The starting design was a nanobody set against U19-ctenitoxin-Pn1a, a toxin from a ctenid spider.

Target sequence: QWIPGQSCTNADCGEGQCCTGGSYNRHCQSLSDDGKPCQRPNKYDEYKFGCPCKEGLMCQVINYCQKK

Starting nanobody: QVQLVESGGGLVQAGGSLRLSCAASGFTEDINYLRWYRQAPGKEREWVAAIRFSDNEEYYADSVKGRFTISRDNAKNTVYLQMNSLKPEDTAVYYCNVRTWYDSTPRRSYWGQGTQVTVSA

Predicted structure:
Amino acid sequence: QWIPGQSCTNADCGEGQCCTGGSYNRHCQSLSDDGKPCQRPNKYDEYKFGCPCKEGLMCQVINYCQKK
Amino acid sequence: QVQLVESGGGLVQAGGSLRLSCAASGFTEDINYLRWYRQAPGKEREWVAAIRFSDNEEYYADSVKGRFTISRDNAKNTVYLQMNSLKPEDTAVYYCNVRTWYDSTPRRSYWGQGTQVTVSA
Repeated sequence: QWIPGQSCTNADCGEGQCCTGGSYNRHCQSLSDDGKPCQRPNKYDEYKFGCPCKEGLMCQVINYCQKK
Repeated sequence: QVQLVESGGGLVQAGGSLRLSCAASGFTEDINYLRWYRQAPGKEREWVAAIRFSDNEEYYADSVKGRFTISRDNAKNTVYLQMNSLKPEDTAVYYCNVRTWYDSTPRRSYWGQGTQVTVSA
């Protein structure tokens, strides 16, 4: 059912990844690096347009990762 | 201190049942998921089941659907994995994993030490 790198369901991606994308294009993607676009963590751990930031970074107001 | 303590593992005949527990304590962040993974000798660790704490939605790997049930005791920070119709292929060390969140802060992941499940033919 779930295939790494092509589709995913919920939060079963590996460490340093998130499950993101639309209904027909869900995939595991690396957490965002410094200065890259991001989506903030949420209580459902569901994303559409990117991932949260890597550890040590915050997804700031304009949805780009920055150092704390 | 954050702690995850698995229990309930053991030796059981094929067709039997076991109930694993994962007791979670010391968390200051909100929990997204409590997940179960397993690792058999010579194989990579694989995801088994998860429960999302925000709405208690349950998720299962195809290999365990209809046989395993994940559940949560809301009065305790304890999650259970009821394993029925066990097969020798289910033999593995079972690990509890917690993923946390809060706004604007990266998610964190925590692992238990594991509990051995052995299913004899």

Numbering runs sequentially along each chain, rather than by an antibody scheme. All structures were modelled, and each mutation's effect was inferred from the predicted interface, not measured.

The nanobody sat mainly on loops. Its CDR1 and CDR2 met the target's Ala11 and the stretch from Asn42 to Glu46, while CDR3 reached across target Arg40, Pro41 and Lys54 to Leu57. Framework Trp47 and Trp111 touched target Asp12 and Glu15, respectively. Every mutation was made in the nanobody, and each variant was compared with the parent sequence, the best design up to that point.

## Variant 1

W101R, S104L and R107N altered CDR3. Trp101 had packed against target Pro41, Asn42 and Lys43, Ser104 had grazed target Arg40, and Arg107 had formed a salt bridge with target Asp45. The combination was predicted to be damaging, and no reliable pose emerged. Placing arginine near the target's Lys43 may have contributed.

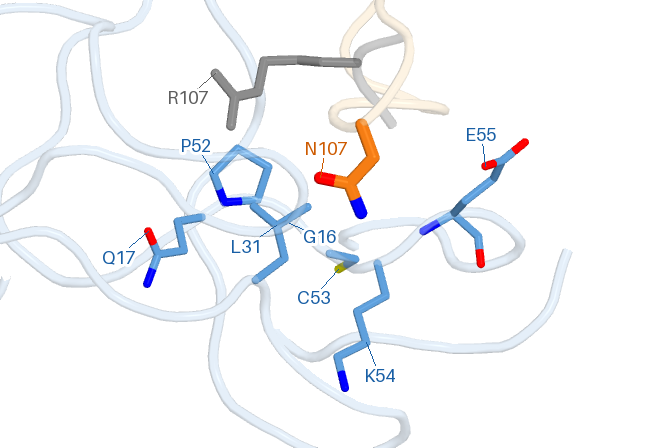
R107N, overlaid on the parent pose near Gln17, Leu31 and Pro52, with the old side chain gray, the new one orange and target residues blue. Each close-up shows one of several predicted models, with close polar atoms joined by dashes; the text counts only contacts that most of the models share.

## Variant 2

N32E, Y59N and P106T replaced an asparagine hydrogen-bonded to the backbone of target Asn42 and Lys43, a tyrosine brushing target Asn10, and a proline resting on target Lys54, Glu55 and Leu57. The prediction was that this would be damaging. The pose was uncertain, though Glu32 could have been repelled by target Asp45.

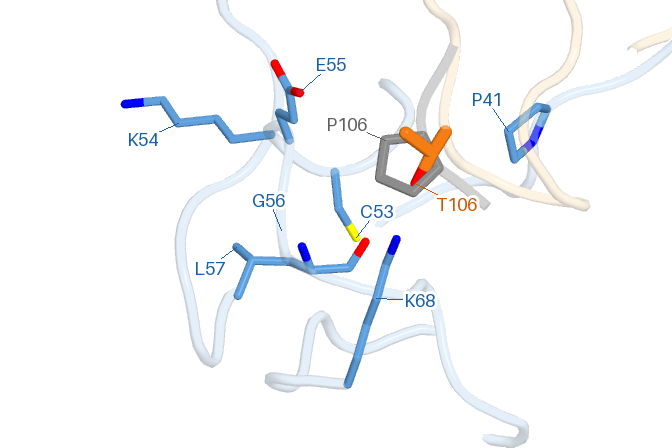
P106T, overlaid on the parent pose beside target Lys54, Glu55 and Leu57.

## Variant 3

N32D and Y33K changed neighbours that both lay against target Asp45; Tyr33 also touched target Ala11 and the Tyr44 backbone. This pair was predicted to be damaging and could not be placed reliably. Like glutamate, aspartate at 32 may have suited the acidic surroundings poorly.

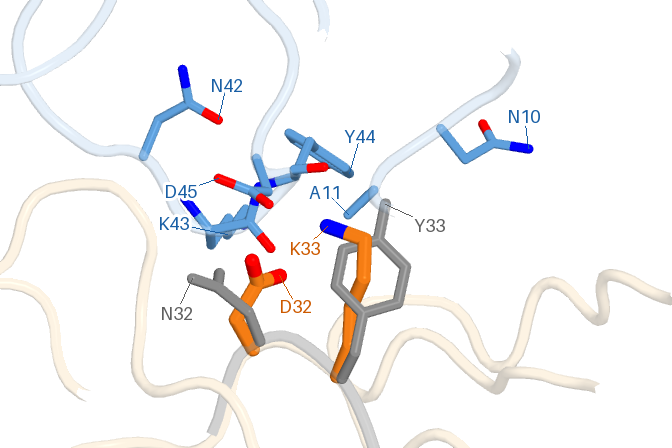
Y33K and N32D, overlaid on the parent pose near target Ala11, Tyr44 and Asp45.

## Variant 4

W101Q removed the ring lying over target Pro41 to Lys43, and D103Y removed a salt bridge to target Arg40. Together they were predicted to be damaging. Without a dependable pose, lost packing and lost charge pairing were equally plausible causes.

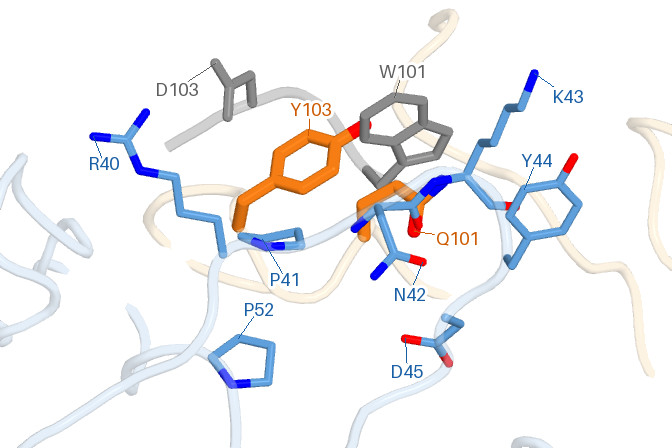
W101Q and D103Y, overlaid on the parent pose near target Arg40 to Lys43.

## Variant 5

Y33L and W101I exchanged the aromatics on target Ala11 and Pro41 for aliphatic residues, while D103Y again removed the partner of target Arg40. The result was predicted to be damaging, with no settled pose. Sharing D103Y with the previous variant made that mutation a suspect.

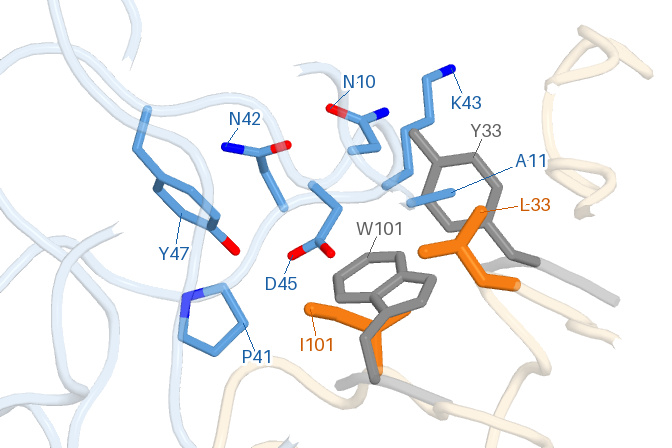
Y33L and W101I near target Ala11, Pro41, Asn42 and Asp45.

## Variant 6

N32V, T105S and R107I came next. Asn32 had bonded to the backbone of target Asn42 and Lys43, Thr105 had skimmed target Pro41 and Lys68, and Arg107 had engaged target Asp45 and the Gln17 backbone. This set was predicted to be advantageous and became the parent sequence.

Val32 kept the packing on target Asp45, Ser105 stayed peripheral, and Ile107 settled against target Pro52. The nanobody's Arg99 now bonded to the Gln17 backbone and also paired with Asp45. Arg99 apparently covered the polar role, leaving position 107 free for nonpolar packing, although no mutation was tested alone.

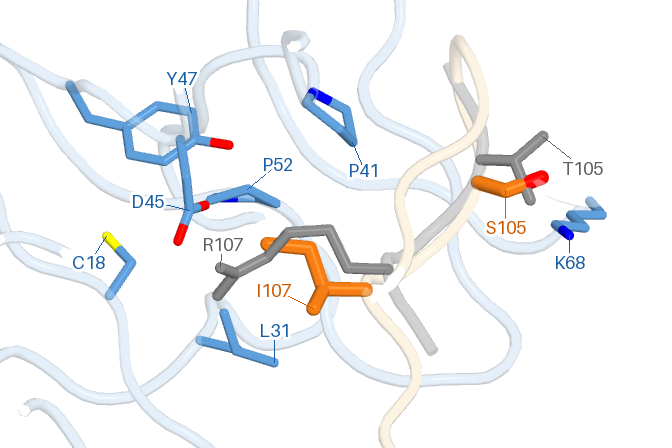
R107I and T105S among target Leu31, Pro41, Pro52 and Lys68.

## Variant 7

S54V replaced a serine that touched target Tyr44 and bonded to the Lys43 backbone, and W101I shrank the residue covering target Pro41 to Lys43. The pair was predicted to be tolerated, making no clear difference, and was not kept. Val54 preserved the packing without the hydrogen bond, while Ile101 touched only target Asn42. A new bond from Tyr33 to the target's Asn10 backbone perhaps offset the losses, which included the Asp103 salt bridge.

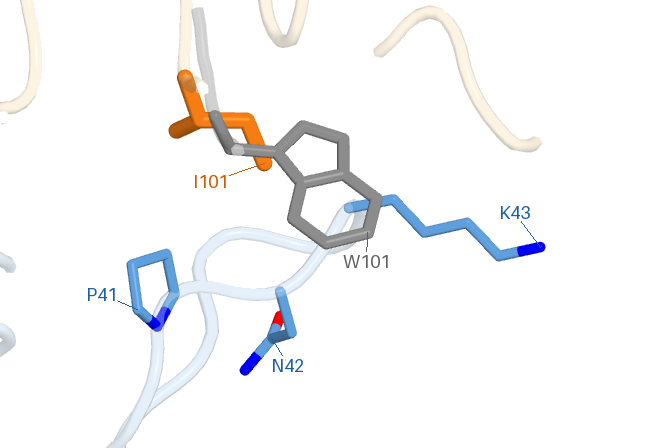
W101I beside target Pro41, Asn42 and Lys43.

## Variant 8

R52K, R99K and S109E changed the arginines paired with target Glu46 and Asp45, respectively, and a serine lying on target Glu15. They were predicted to be severely damaging, and no trustworthy pose remained. Both arginines had also bonded to the target backbone. Lysine keeps the charge but lacks the branched guanidinium group, so it may have failed to do both jobs.

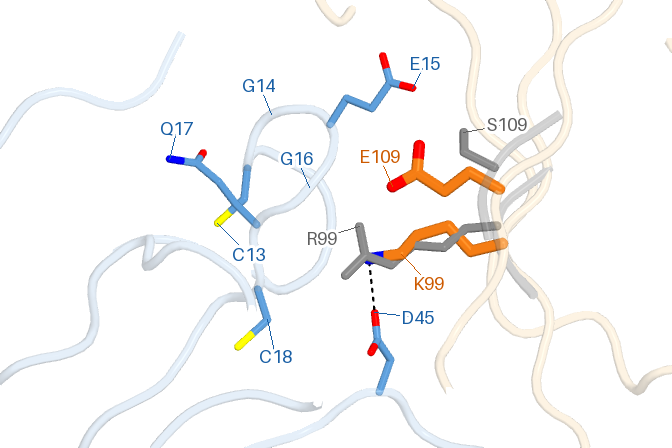
R99K and S109E near target Gly14, Glu15, Gln17 and Asp45.

## Variant 9

V32I, S54D and S104T altered contacts with target Asp45, the Lys43 backbone and Arg40, respectively. The model predicted a strongly damaging effect and gave no reliable pose. The contacts did not explain why such modest changes cost so much.

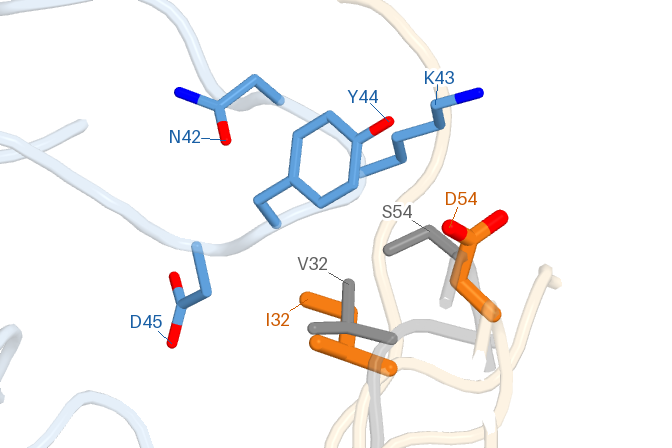
S54D and V32I along target Asn42 to Asp45.

## Variant 10

D55K reversed a charge at the fringe of target Tyr44. S104N enlarged a serine that bonded to target Arg40 and packed on Met58. These were predicted to be highly damaging. The pose was unresolved, but crowding at 104 was one possible cause.

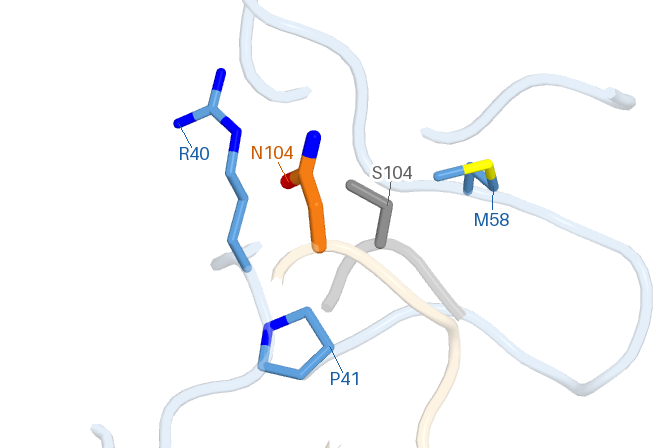
S104N beside target Arg40, Pro41 and Met58.

## Variant 11

R35W, R52L and P106Q removed an arginine bonded to the target's Ala11 backbone, another holding target Tyr44 and Glu46, and the proline on target Glu55. A severely damaging outcome was predicted, without a credible pose. Neither tryptophan nor leucine could be expected to reproduce arginine's polar contacts.

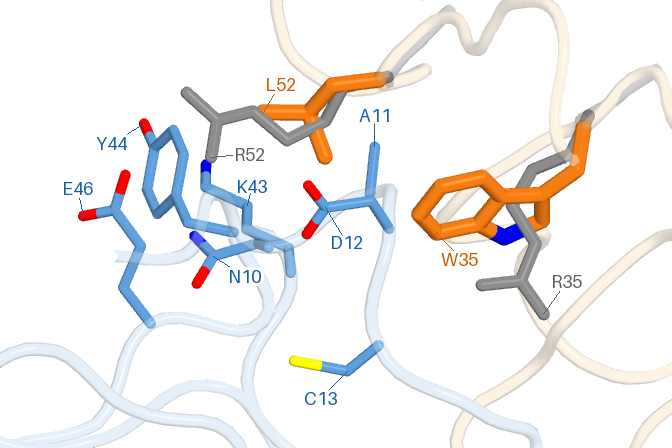
R35W and R52L, overlaid on the parent pose near target Ala11, Tyr44 and Glu46.

## Variant 12

R52H changed the partner of target Glu46, while D103F and S104D changed neighbours that both engaged target Arg40. This variant was predicted to be very damaging and lacked a firm pose. Histidine, shorter and mostly neutral, was probably a poor substitute for Arg52, and an acid at 104 did not rescue the set.

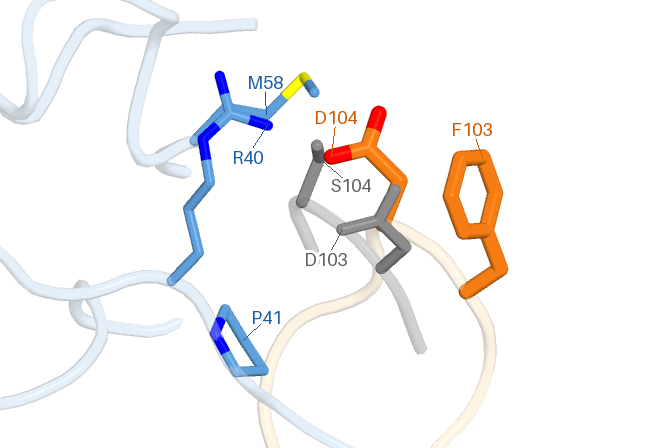
S104D and D103F near target Arg40, Pro41 and Met58.

## Variant 13

W101I again replaced the tryptophan on target Pro41 to Lys43, now alongside P106S at the contact with target Glu55. The pairing was predicted to be advantageous and was carried forward as the parent sequence.

Ile101 packed on target Pro41 and Asn42, and Ser106 made only light contacts. Elsewhere, Tyr102 met target Glu55, and Asp103 switched from target Arg40 to Lys68. Removing proline's backbone constraint may have let CDR3 resettle, though its effect was not isolated.

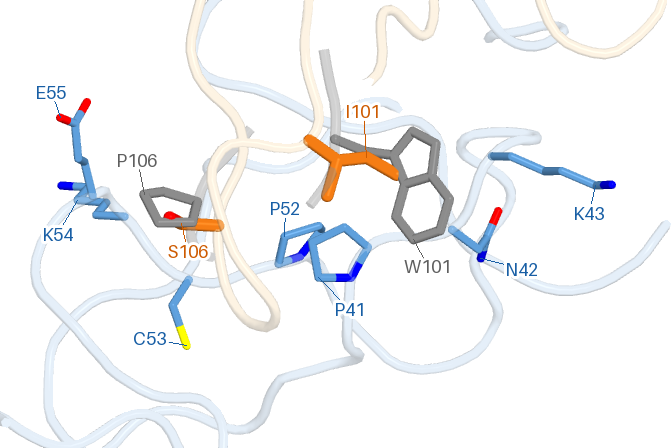
W101I and P106S near target Pro41, Asn42, Pro52 and Glu55.

## Variant 14

S54W enlarged the serine bonded to the target's Lys43 backbone, and R108K changed an arginine paired with target Glu55. They were predicted to be damaging. Lys108 kept the salt bridge, and Trp54 packed on target Lys43 and Tyr44 without the hydrogen bond. Since valine had lost that bond harmlessly, tryptophan's bulk or the lysine swap seemed likelier causes.

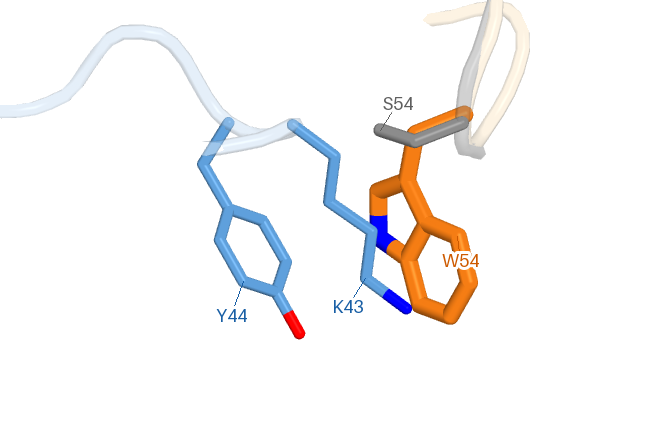
S54W against target Lys43 and Tyr44.

## Variant 15

Y33L replaced a tyrosine then bonded to target Asn10 and packed on Ala11 and Asp45. S109D changed the serine against target Glu15. Predicted to be advantageous, this variant became the parent sequence.

Leu33 retained only the Asp45 contact, and Asp109 stayed on target Glu15 despite their like charges. Arg35, Arg99 and Ser106 gained hydrogen bonds to the backbone of target Cys13, Gly14 and Cys53, respectively. The benefit may therefore have come indirectly, through better seating of other residues.

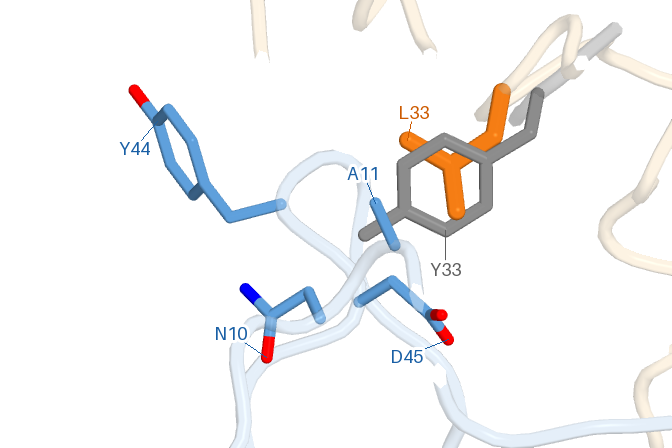
Y33L near target Asn10, Ala11 and Asp45.

## Variant 16

Y102E replaced the ring on target Glu55, and I107M replaced the branched side chain among target Leu31, Pro41 and Pro52. The two were predicted to be strongly damaging. Glu102 paired with target Lys68 while Asp103 lost that salt bridge, and Met107 traded target Pro41 for Tyr47. Competition between the adjacent acids, or a looser fit by flexible methionine, could have been responsible.

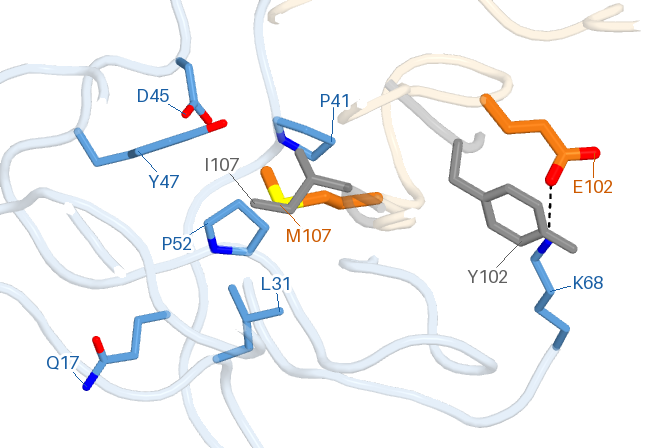
I107M and Y102E near target Leu31, Pro41, Tyr47, Pro52 and Lys68.

## Variant 17

D103Y removed the salt bridge to target Lys68, and S104F enlarged a serine barely reaching target Arg40 and Pro41. The predicted effect was severely damaging. Tyr103 found no lasting partner. Phe104 packed on target Arg40 and made a backbone hydrogen bond with Cys59, apparently too little to compensate for the lost charge pair and other contacts.

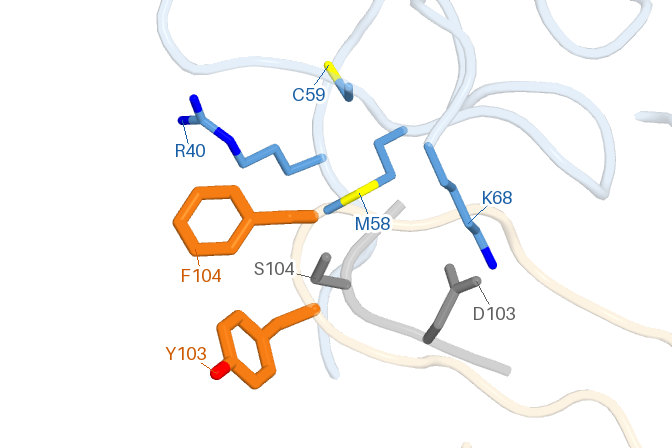
S104F and D103Y near target Arg40, Cys59 and Lys68.

## Variant 18

F53W changed a residue with no steady target contact, and S54V again removed the bond to the target's Lys43 backbone. Both together were predicted to be tolerated, with essentially no change, so the parent sequence stayed. Trp53 remained out of contact, while Val54 packed on target Lys43 and Tyr44, perhaps making up for the missing bond.

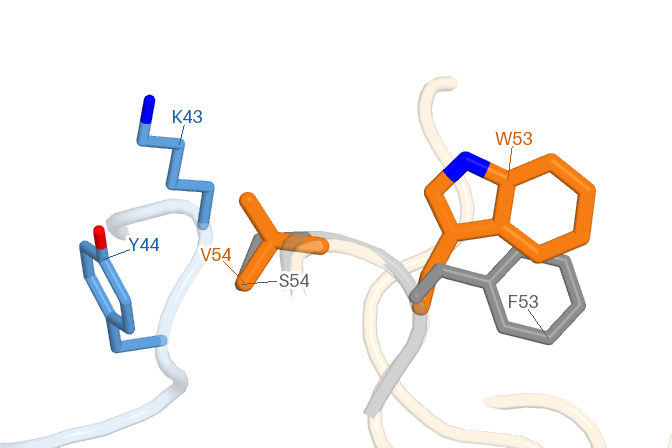
S54V and F53W near target Lys43 and Tyr44.

## What the predictions favor

The best design was variant 15, carrying N32V, Y33L, W101I, T105S, P106S, R107I and S109D. It was predicted to be far better than the start, with a confidently modelled interface.

Final nanobody: QVQLVESGGGLVQAGGSLRLSCAASGFTEDIVLLRWYRQAPGKEREWVAAIRFSDNEEYYADSVKGRFTISRDNAKNTVYLQMNSLKPEDTAVYYCNVRTIYDSSSIRDYWGQGTQVTVSA

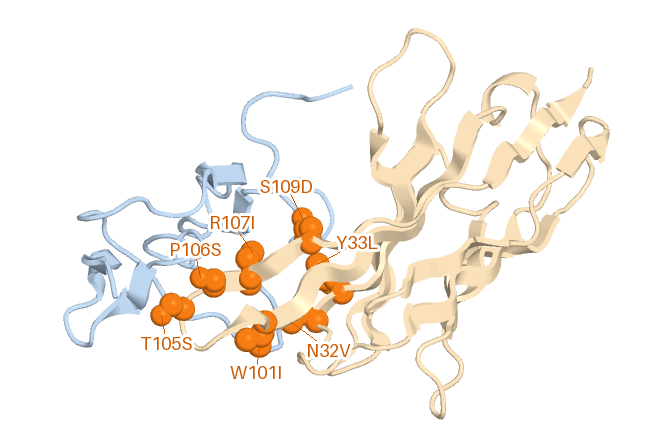
The final complex, with the target pale blue, the nanobody pale orange and the side chains that differ from the start as orange spheres.

Because mutations always came in groups, these preferences remain inferences. The predictions favored arginines that read the target's exposed backbone: Arg35 at Ala11 and Cys13, Arg52 at Tyr44, and Arg99 at Gly14 and Gln17. The latter two also paired with target Glu46 and Asp45, respectively.

Around them, the models favored aliphatic packing, with Val32 and Leu33 on target Asp45, Ile101 on target Pro41 and Asn42, and Ile107 among target Leu31, Pro41 and Pro52. Small serines at 105 and 106 approached the target's Cys53 backbone. Asp103 supplied an acid for target Lys68, while Tyr102 and Arg108 met target Glu55. Position 54 accepted serine or valine.

The changes to avoid, judging by the variants that contained them, were replacing Arg35, Arg52 or Arg99, putting an acid at 32 or 102, placing an aromatic at 103, and enlarging Ser104.